Q: The target is a bacterial glycoside hydrolase family 42 N-terminal domain-containing protein, possibly a single domain of it: MGVAFDDGSNPVAHGPAPFPSATPIAGVNFDVSRRLDDSALDALVGNGVSWIALIPYGRQPRFDIAEIQLRPTNGRWGETDVGLSEITSRARARGIRTLLKPHVWLLEEVPGEWRGTISFDTETEWQDWEADYCLFILHHAELAQSNDVDMFSVGVELHRAVSDRPDFWRELIERYGWFMMVPSPTGPTGIEN

The starting design is a 63-residue minibinder: MSKKKKIEHEQRSDVIFSEKTVEEIAKDKEEEGKDMGLKLKSYEKIGENLYVLNLESTYYVYV

Predicted starting complex, target first:
């Protein structure tokens, strides 16, 4: 509905009713290395942050190796089950909404390859990967549900996997759509199909 | 599958809570996103141990 002008003639689309002059900043990714202090969350509120995105990682050896491992108790605190649960609760106490958007992290760098180029030569490899991905997503969907996370993304930036395996993604979205307790996700980073 | 690739640039802001120096945070973040060509463009400290990093990633997509 908005109009995008880039030359300083922002239409404001304008008028107090549709665009309040103090519109809060849209959500930010929130990366938490150790158990956070309340002052950090207070600073987010003070800076107008109303949504945070939390990003746990499934670890895959290479773009073309059909294996995803979870580390729900190890690593950066904000990526652990305990950390995700605690951040969500403390953010909600301050009126900050949360998006949980699990990502795949490729452990070995191959030039030109990234999570968007994950692909496999055989149906067996795809099926193995899809099984691991389902376990990864199920784990975090259950975490999101048990913590009343406001929005959940079933995939982020998996371009080749989405284009090559559309039936898998359709089924995954249909199965886990029940974990999204808020209106249709329009978050800045979710892959919704 | 399309045979064409194009380079995409994506900008984002991450908020980082960490006791490391901003230099160490930036180094860690760029290494973490190396496969996506992630680079720090600017940063701002917004609280104790709390930084906003403005980042840009560069990666290929098929068209």
């Amino acid at each position: 509905m908005g109009v995008a002008f880039d030359d300083g003639s922002n239409p404001v689309a304008h008028g107090p009713a549709p665009f309040p002059s103090a519109t809060p900043i849209a959500g930010v990714n929130f990366d938490v290395s150790r158990r956070l202090d309340d002052s950090a969350l207070d600073a987010l509120v003070g800076n107008g942050v109303s949504w945070i995105a939390l990003i746990p990682y499934g670890r895959q050896p290479r773009f073309d190796i059909a294996e995803i491992q979870l580390r729900p108790t190890n690593g950066r605190w904000g990526e652990t089950d305990v950390g995700l649960s605690e951040i969500t609760s403390r953010a909600r106490a301050r009126g900050i909404r949360t998006l949980l958007k699990p990502h795949v992290w490729l452990l070995e760098e191959v030039p030109g390859e990234w999570r968007g180029t994950i692909s496999f030569d055989t149906e067996t490899e795809w099926q193995d990967w899809e099984a691991d991905y389902c376990l990864f997503i199920l784990h975090h969907a259950e975490l999101a549900q048990s913590n009343d996370v406001d929005m959940f993304s079933v995939g982020v930036e998996l371009h080749r996997a989405v284009s090559d395996r559309p039936d898998f993604w359709r089924e995954l979205i249909e199965r886990y759509g029940w974990f999204m307790m808020v209106p249709s996700p329009t978050g800045p980073t979710g892959i919704e199909n | 599958m399309s045979k064409k690739k194009k380079i995409e640039h994506e900008q984002r802001s991450d908020v980082i809570f960490s006791e490391k120096t901003v230099e160490e945070i930036a180094k860690d973040k760029e290494e973490e996103g190396k496969d996506m060509g992630l680079k720090l463009k600017s940063y701002e400290k917004i609280g104790e141990n709390l930084y906003v990093l403005n980042l840009e990633s560069t990666y290929y997509v098929y068209v």

How does it sit?

A: Its first strand pairs with the target's strand around Asn29 and Asp31, laying binder Val15 and Phe17 against a hydrophobic patch. Binder Met36 and Tyr59 meet target Trp114, and the binder's tail reaches target Arg160. All structures and binding effects here are computed, not measured.

Q: Round 1 tries F17L and E32D. Binder Phe17 touches target Phe30, Val32, Leu36 and their neighbours; binder Glu32 meets target Arg76 and Trp105. Would this be a gain or a loss?

A: A predicted loss. The pose shifts, Leu17 misses target Phe30, and Asp32 loses the salt bridge to target Arg76. Both replacements may be too short.

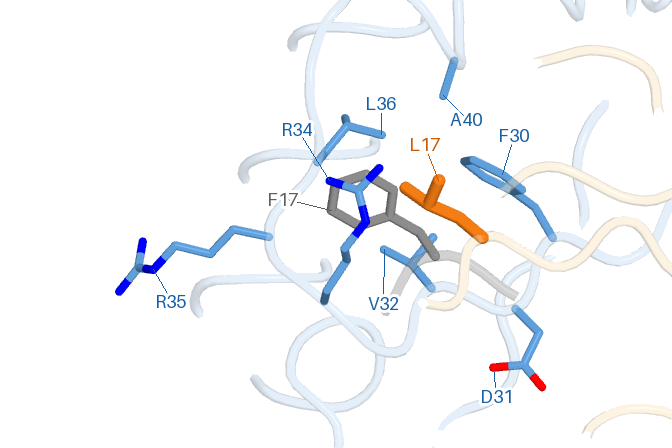
F17L near target Phe30, Val32 and Leu36, with the old side chain gray, the new one orange and target residues blue. Each close-up shows one of several predicted models, with close polar atoms joined by dashes; the description keeps to bonds found in a majority of the models.

Q: Round 2 tries E10A and V15A. Binder Glu10 lies near target Glu157, and binder Val15 touches target Val28, Phe30 and Leu44. Does this outperform the start?

A: Yes, in the prediction, and it becomes the current lead. Ala15 keeps the strand pairing, which binder Ser13 now joins. Less charge repulsion or a closer strand fit could be responsible.

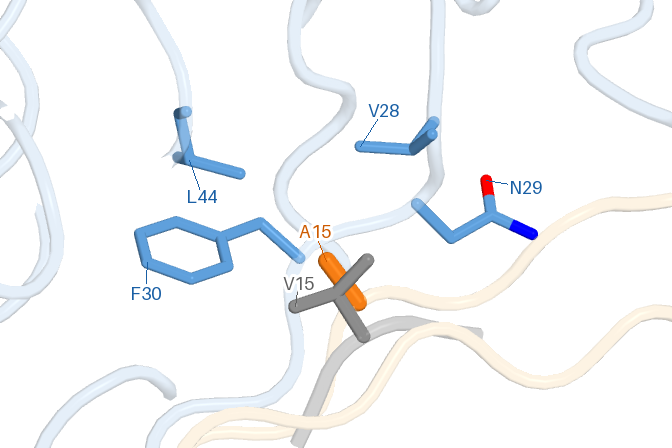
V15A beside target Val28, Phe30 and Leu44.

Q: Round 3 brings S18P and E19I. Binder Ser18 grazes target Ser33, and binder Glu19 salt-bridges target Arg34. What happens to binding?

A: It likely falls sharply, and no reliable pose emerges. Proline may distort the loop beside the paired strand, while isoleucine cannot form the bridge.

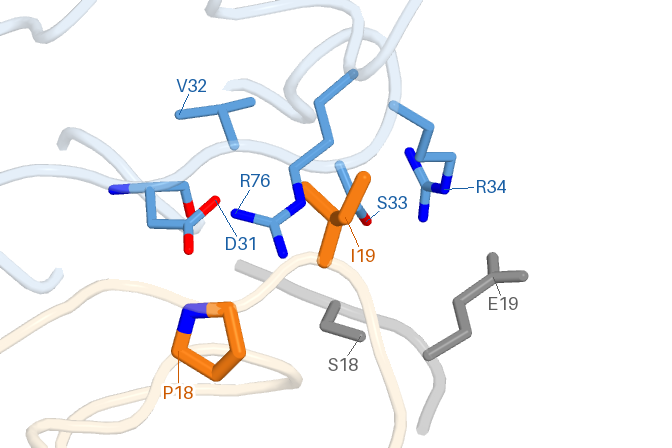
S18P and E19I overlaid on the earlier pose, near target Ser33 and Arg34.

Q: Round 4 pairs R12Q with I46L. Binder Arg12 brushes target Asn29, and binder Ile46 rests on target Asn47. How would you characterise the effect?

A: Neutral: predicted binding is about the same, so neither is kept. Both new residues repeat the old contacts, which may be why.

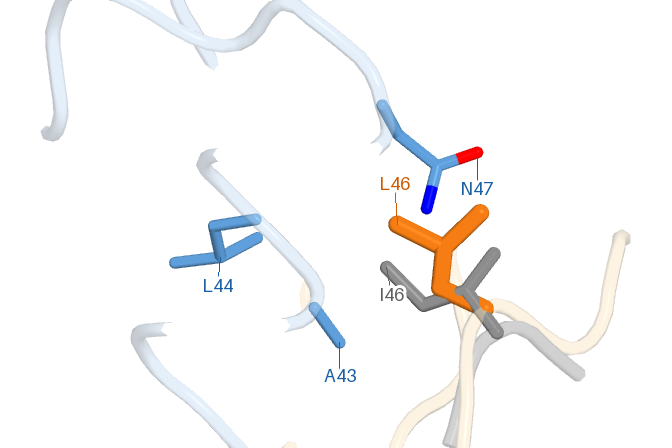
I46L beside target Ala43, Leu44 and Asn47.

Q: Round 5 tries I46M and L50I. Binder Ile46 meets target Asn47, and binder Leu50 meets target Ala40 and Leu44. Which way does affinity shift?

A: Likely downward. Met46 adds target Ala43 and Leu44, and Ile50 keeps the same partners, so the contacts leave the drop unexplained.

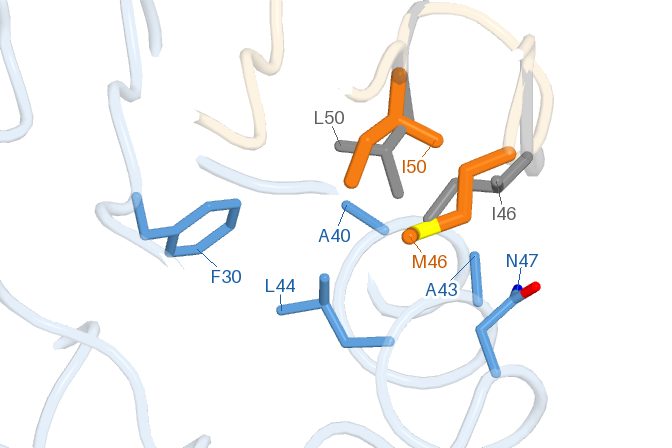
I46M and L50I near target Ala40, Leu44 and Asn47.

Q: Round 6 brings E19R and Y60R. Binder Glu19 pairs with target Arg34, and binder Tyr60 skims target Trp114. Gain or loss?

A: A large predicted loss, with no dependable placement. Arg19 would face a like charge, a plausible cause, though Y60R may contribute.

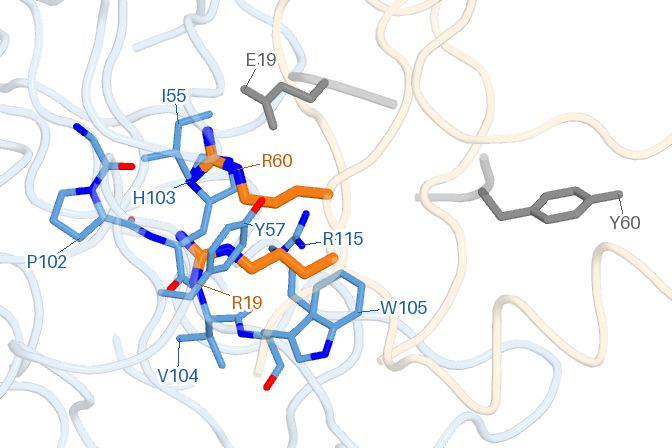
E19R and Y60R overlaid on the earlier pose, with target Tyr57, Trp105 and Arg115.

Q: Round 7 tries I16N and Y59F. Binder Ile16 lies against target Asp31, and binder Tyr59 against target Trp114. Does this outperform the current lead?

A: No, it is predicted to underperform badly, and its pose is uncertain. Asparagine may destabilise the pairing strand, or the tyrosine hydroxyl may matter.

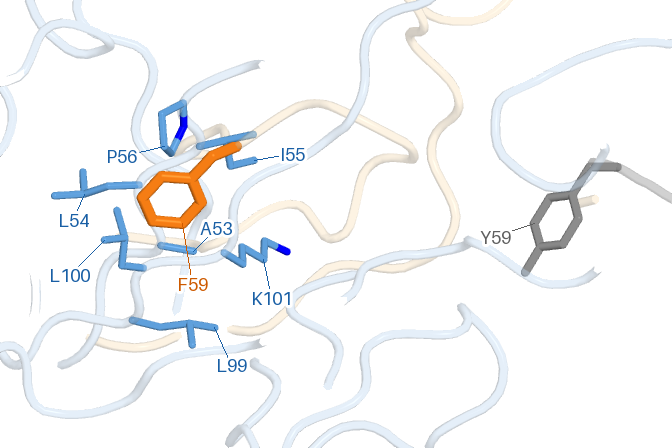
Y59F overlaid on the earlier pose, with target Ile55, Pro56 and Leu99.

Q: Round 8 combines R12Q and Y62D. Binder Arg12 grazes target Asn29, and binder Tyr62 touches target Thr117. What happens to binding?

A: It likely goes up, and both substitutions join the current lead. Asp62 salt-bridges target Arg160, while Gln12 stays marginal. The bridge is a plausible reason, although Y62D is not tested alone.

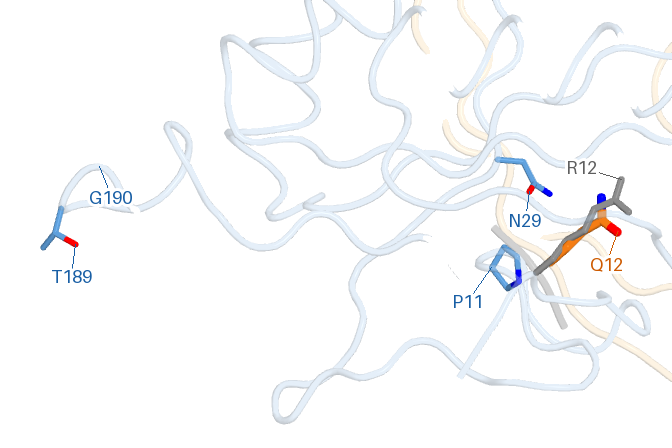
R12Q near target Pro11 and Asn29.

Q: Round 9 tries Q12W and D35H. Binder Gln12 brushes target Asn29, and binder Asp35 rests on target Trp114. What is the effect?

A: Unfavourable: modelled binding suffers. The binder shifts, Trp12 finds target Pro18, His35 leaves target Trp114, and the bridge to target Arg76 breaks. Those losses may outweigh the new packing.

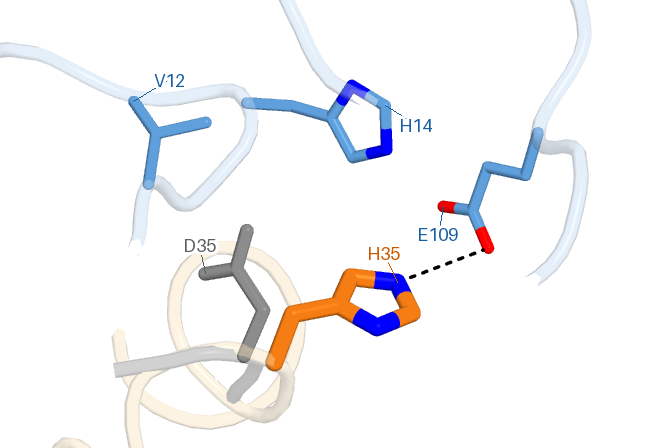
D35H near target His14 and Glu109, with the old binder overlaid on the new pose.

Q: Round 10 brings A15K and F17E. Binder Ala15 touches target Val28 and Phe30; binder Phe17 covers target Val32, Leu36 and Ala40. Where does affinity go?

A: Likely steeply downward, with no trustworthy pose. Burying charges against this hydrophobic patch is probably costly.

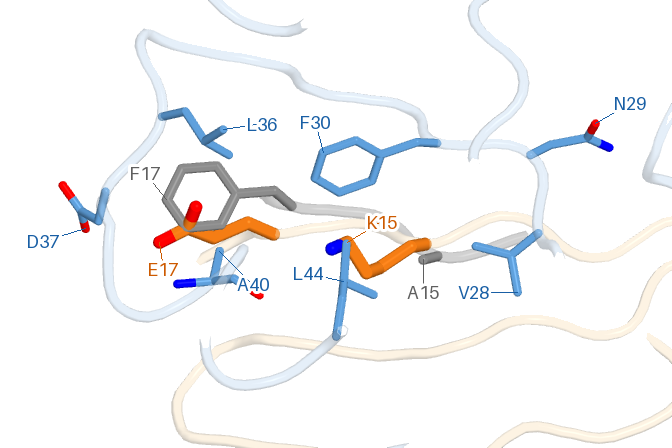
A15K and F17E overlaid on the earlier pose, near target Val28, Phe30 and Leu36.

Q: Round 11 tries F17R and D62W. Binder Phe17 occupies that same patch, and binder Asp62 pairs with target Arg160. Gain or loss?

A: A large computed loss. In a shifted pose, Arg17 reaches target Asp37 and Ser39 but gives up backbone bonding to target Ser33. Trp62 touches target Arg160 without a bridge. The new contacts apparently cannot replace the old.

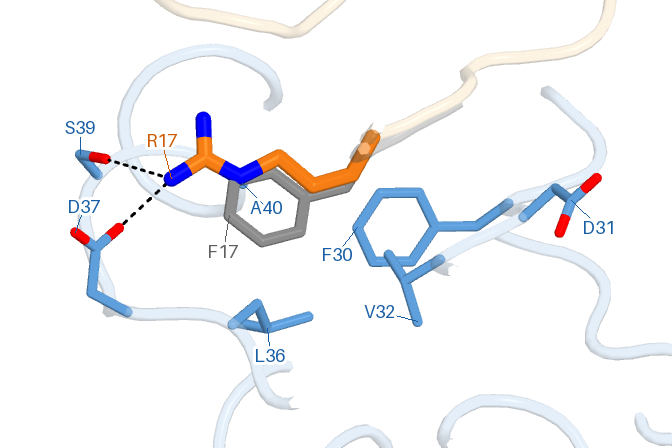
F17R near target Asp37, Ser39 and Ala40.

Q: Round 12 combines E19V and K34Y. Binder Glu19 salt-bridges target Arg34, and binder Lys34 does likewise with target Glu109. Does this beat the current lead?

A: No, predicted binding is far weaker, and no pose is convincing. Removing both charge pairs is the likely reason, though their shares cannot be separated.

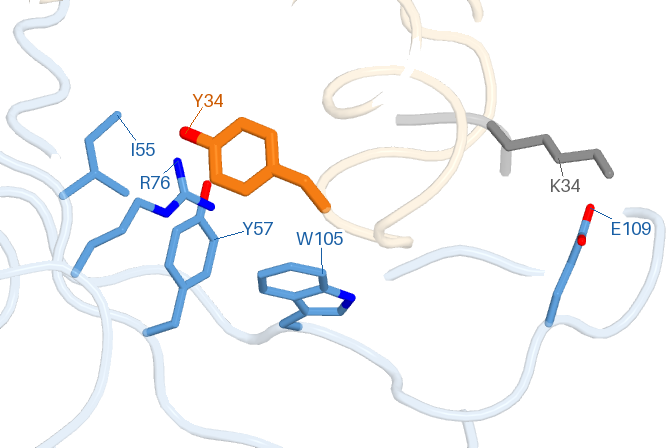
K34Y overlaid on the earlier pose, with target Arg76, Trp105 and Glu109.

Q: Round 13 tries Q11I and D62E. Binder Gln11 skims target Pro11, and binder Asp62 bridges to target Arg160. What happens to binding?

A: It likely goes down. Neither new residue holds a steady contact. Glutamate keeps the charge yet loses the bridge, suggesting that side-chain length matters.

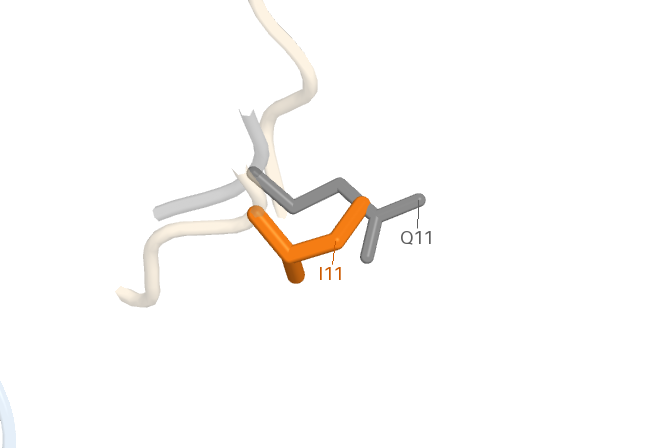
Q11I, with no target residue close enough to draw.

Q: Round 14 brings S13L and M36Y. Binder Ser13 shares a backbone hydrogen bond with target Asn29, and binder Met36 touches target Trp114. How would you characterise this?

A: Unfavourable for predicted binding. Both contacts persist, and Leu13 adds target Val28. Binder Asp35 now approaches target Glu109 and may be repelled, but the contacts give no clear explanation.

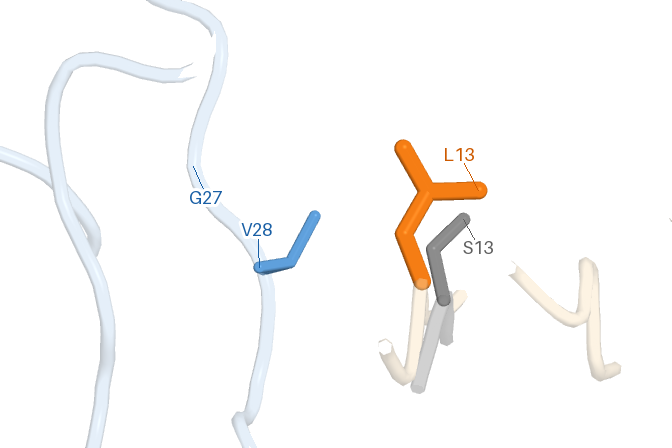
S13L beside target Gly27 and Val28.

Q: Round 15 tries A10L and E32D. Binder Ala10 has no steady partner, while binder Glu32 meets target Arg76 and Trp105. Which way does affinity move?

A: Likely downward. Leu10 finds no partner, the pose shifts, and binder Tyr59 and Tyr60 lose contacts with target Trp114. As in round 1, Asp32 lacks the bridge to target Arg76, suggesting insufficient reach.

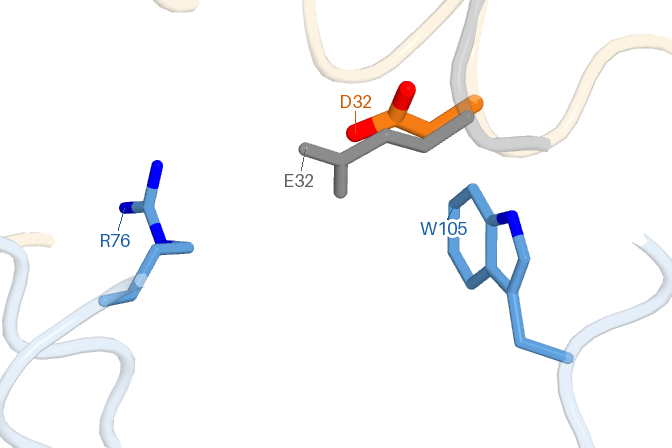
E32D near target Arg76 and Trp105.

Q: Round 16 combines K3R and S13T. Binder Lys3 has no stable contact, and binder Ser13 pairs with target Asn29. Gain or loss?

A: A predicted gain, and both enter the current lead. Arg3 salt-bridges target Asp164 and lies against target Arg160 despite their like charges. Thr13, a good strand former, keeps the pairing and touches target Val28. Either substitution could be responsible.

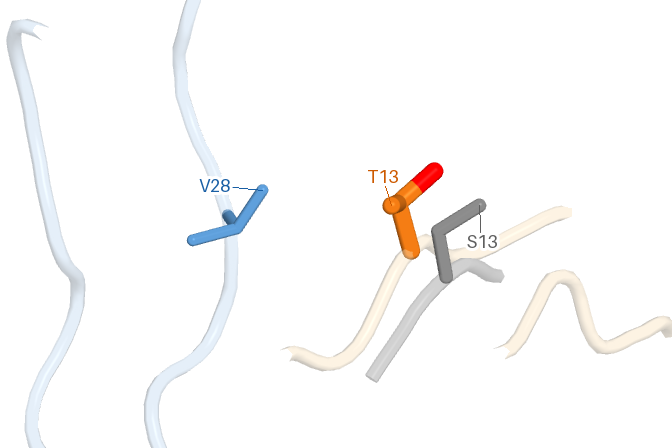
S13T beside target Val28.

Q: Round 17 tries E19D and Y59L. Binder Glu19 bridges to target Arg34, and binder Tyr59 rests on target Trp114. Does this outperform the current lead?

A: No, they are predicted to perform alike, so neither substitution is kept. Both contacts survive, suggesting these sites tolerate a shorter acid and a nonaromatic hydrophobe.

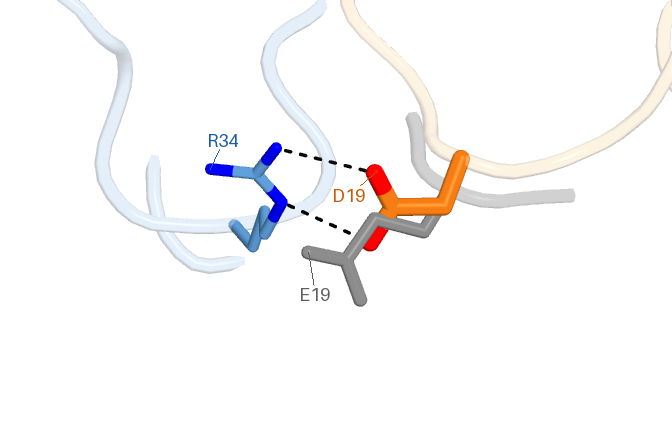
E19D beside target Arg34.

Q: Which design is best overall?

A: The one from round 16, carrying K3R, E10A, R12Q, S13T, V15A and Y62D. Its interface is confidently modelled, and its predicted binding is far better than the start's: MSRKKKIEHAQQTDAIFSEKTVEEIAKDKEEEGKDMGLKLKSYEKIGENLYVLNLESTYYVDV

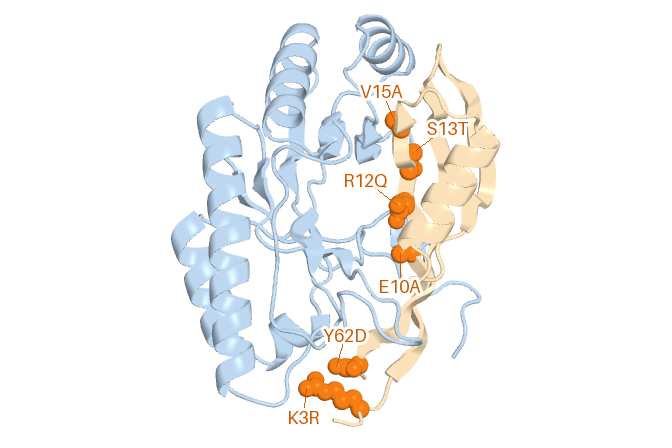
The final complex, with the target pale blue, the binder pale orange and side chains changed from the start as orange spheres.

Q: What does this target want from a binder?

A: The predictions favour a strand paired along target Asn29 to Ser33, carrying compact Thr13 and Ala15 and aromatic Phe17, plus hydrophobic binder residues 36 and 59 against target Trp114.

They also favour complementary charges around that core: an acid at binder position 19 for target Arg34, glutamate at 32 for target Arg76, lysine at 34 for target Glu109, aspartate at 62 for target Arg160, and arginine at 3 for target Asp164.

They disfavour charges at binder positions 15 and 17, broken salt bridges, and residues likely to disturb the pairing strand, and extra packing does not reliably help. Because the substitutions come in pairs, each single-position preference remains an inference.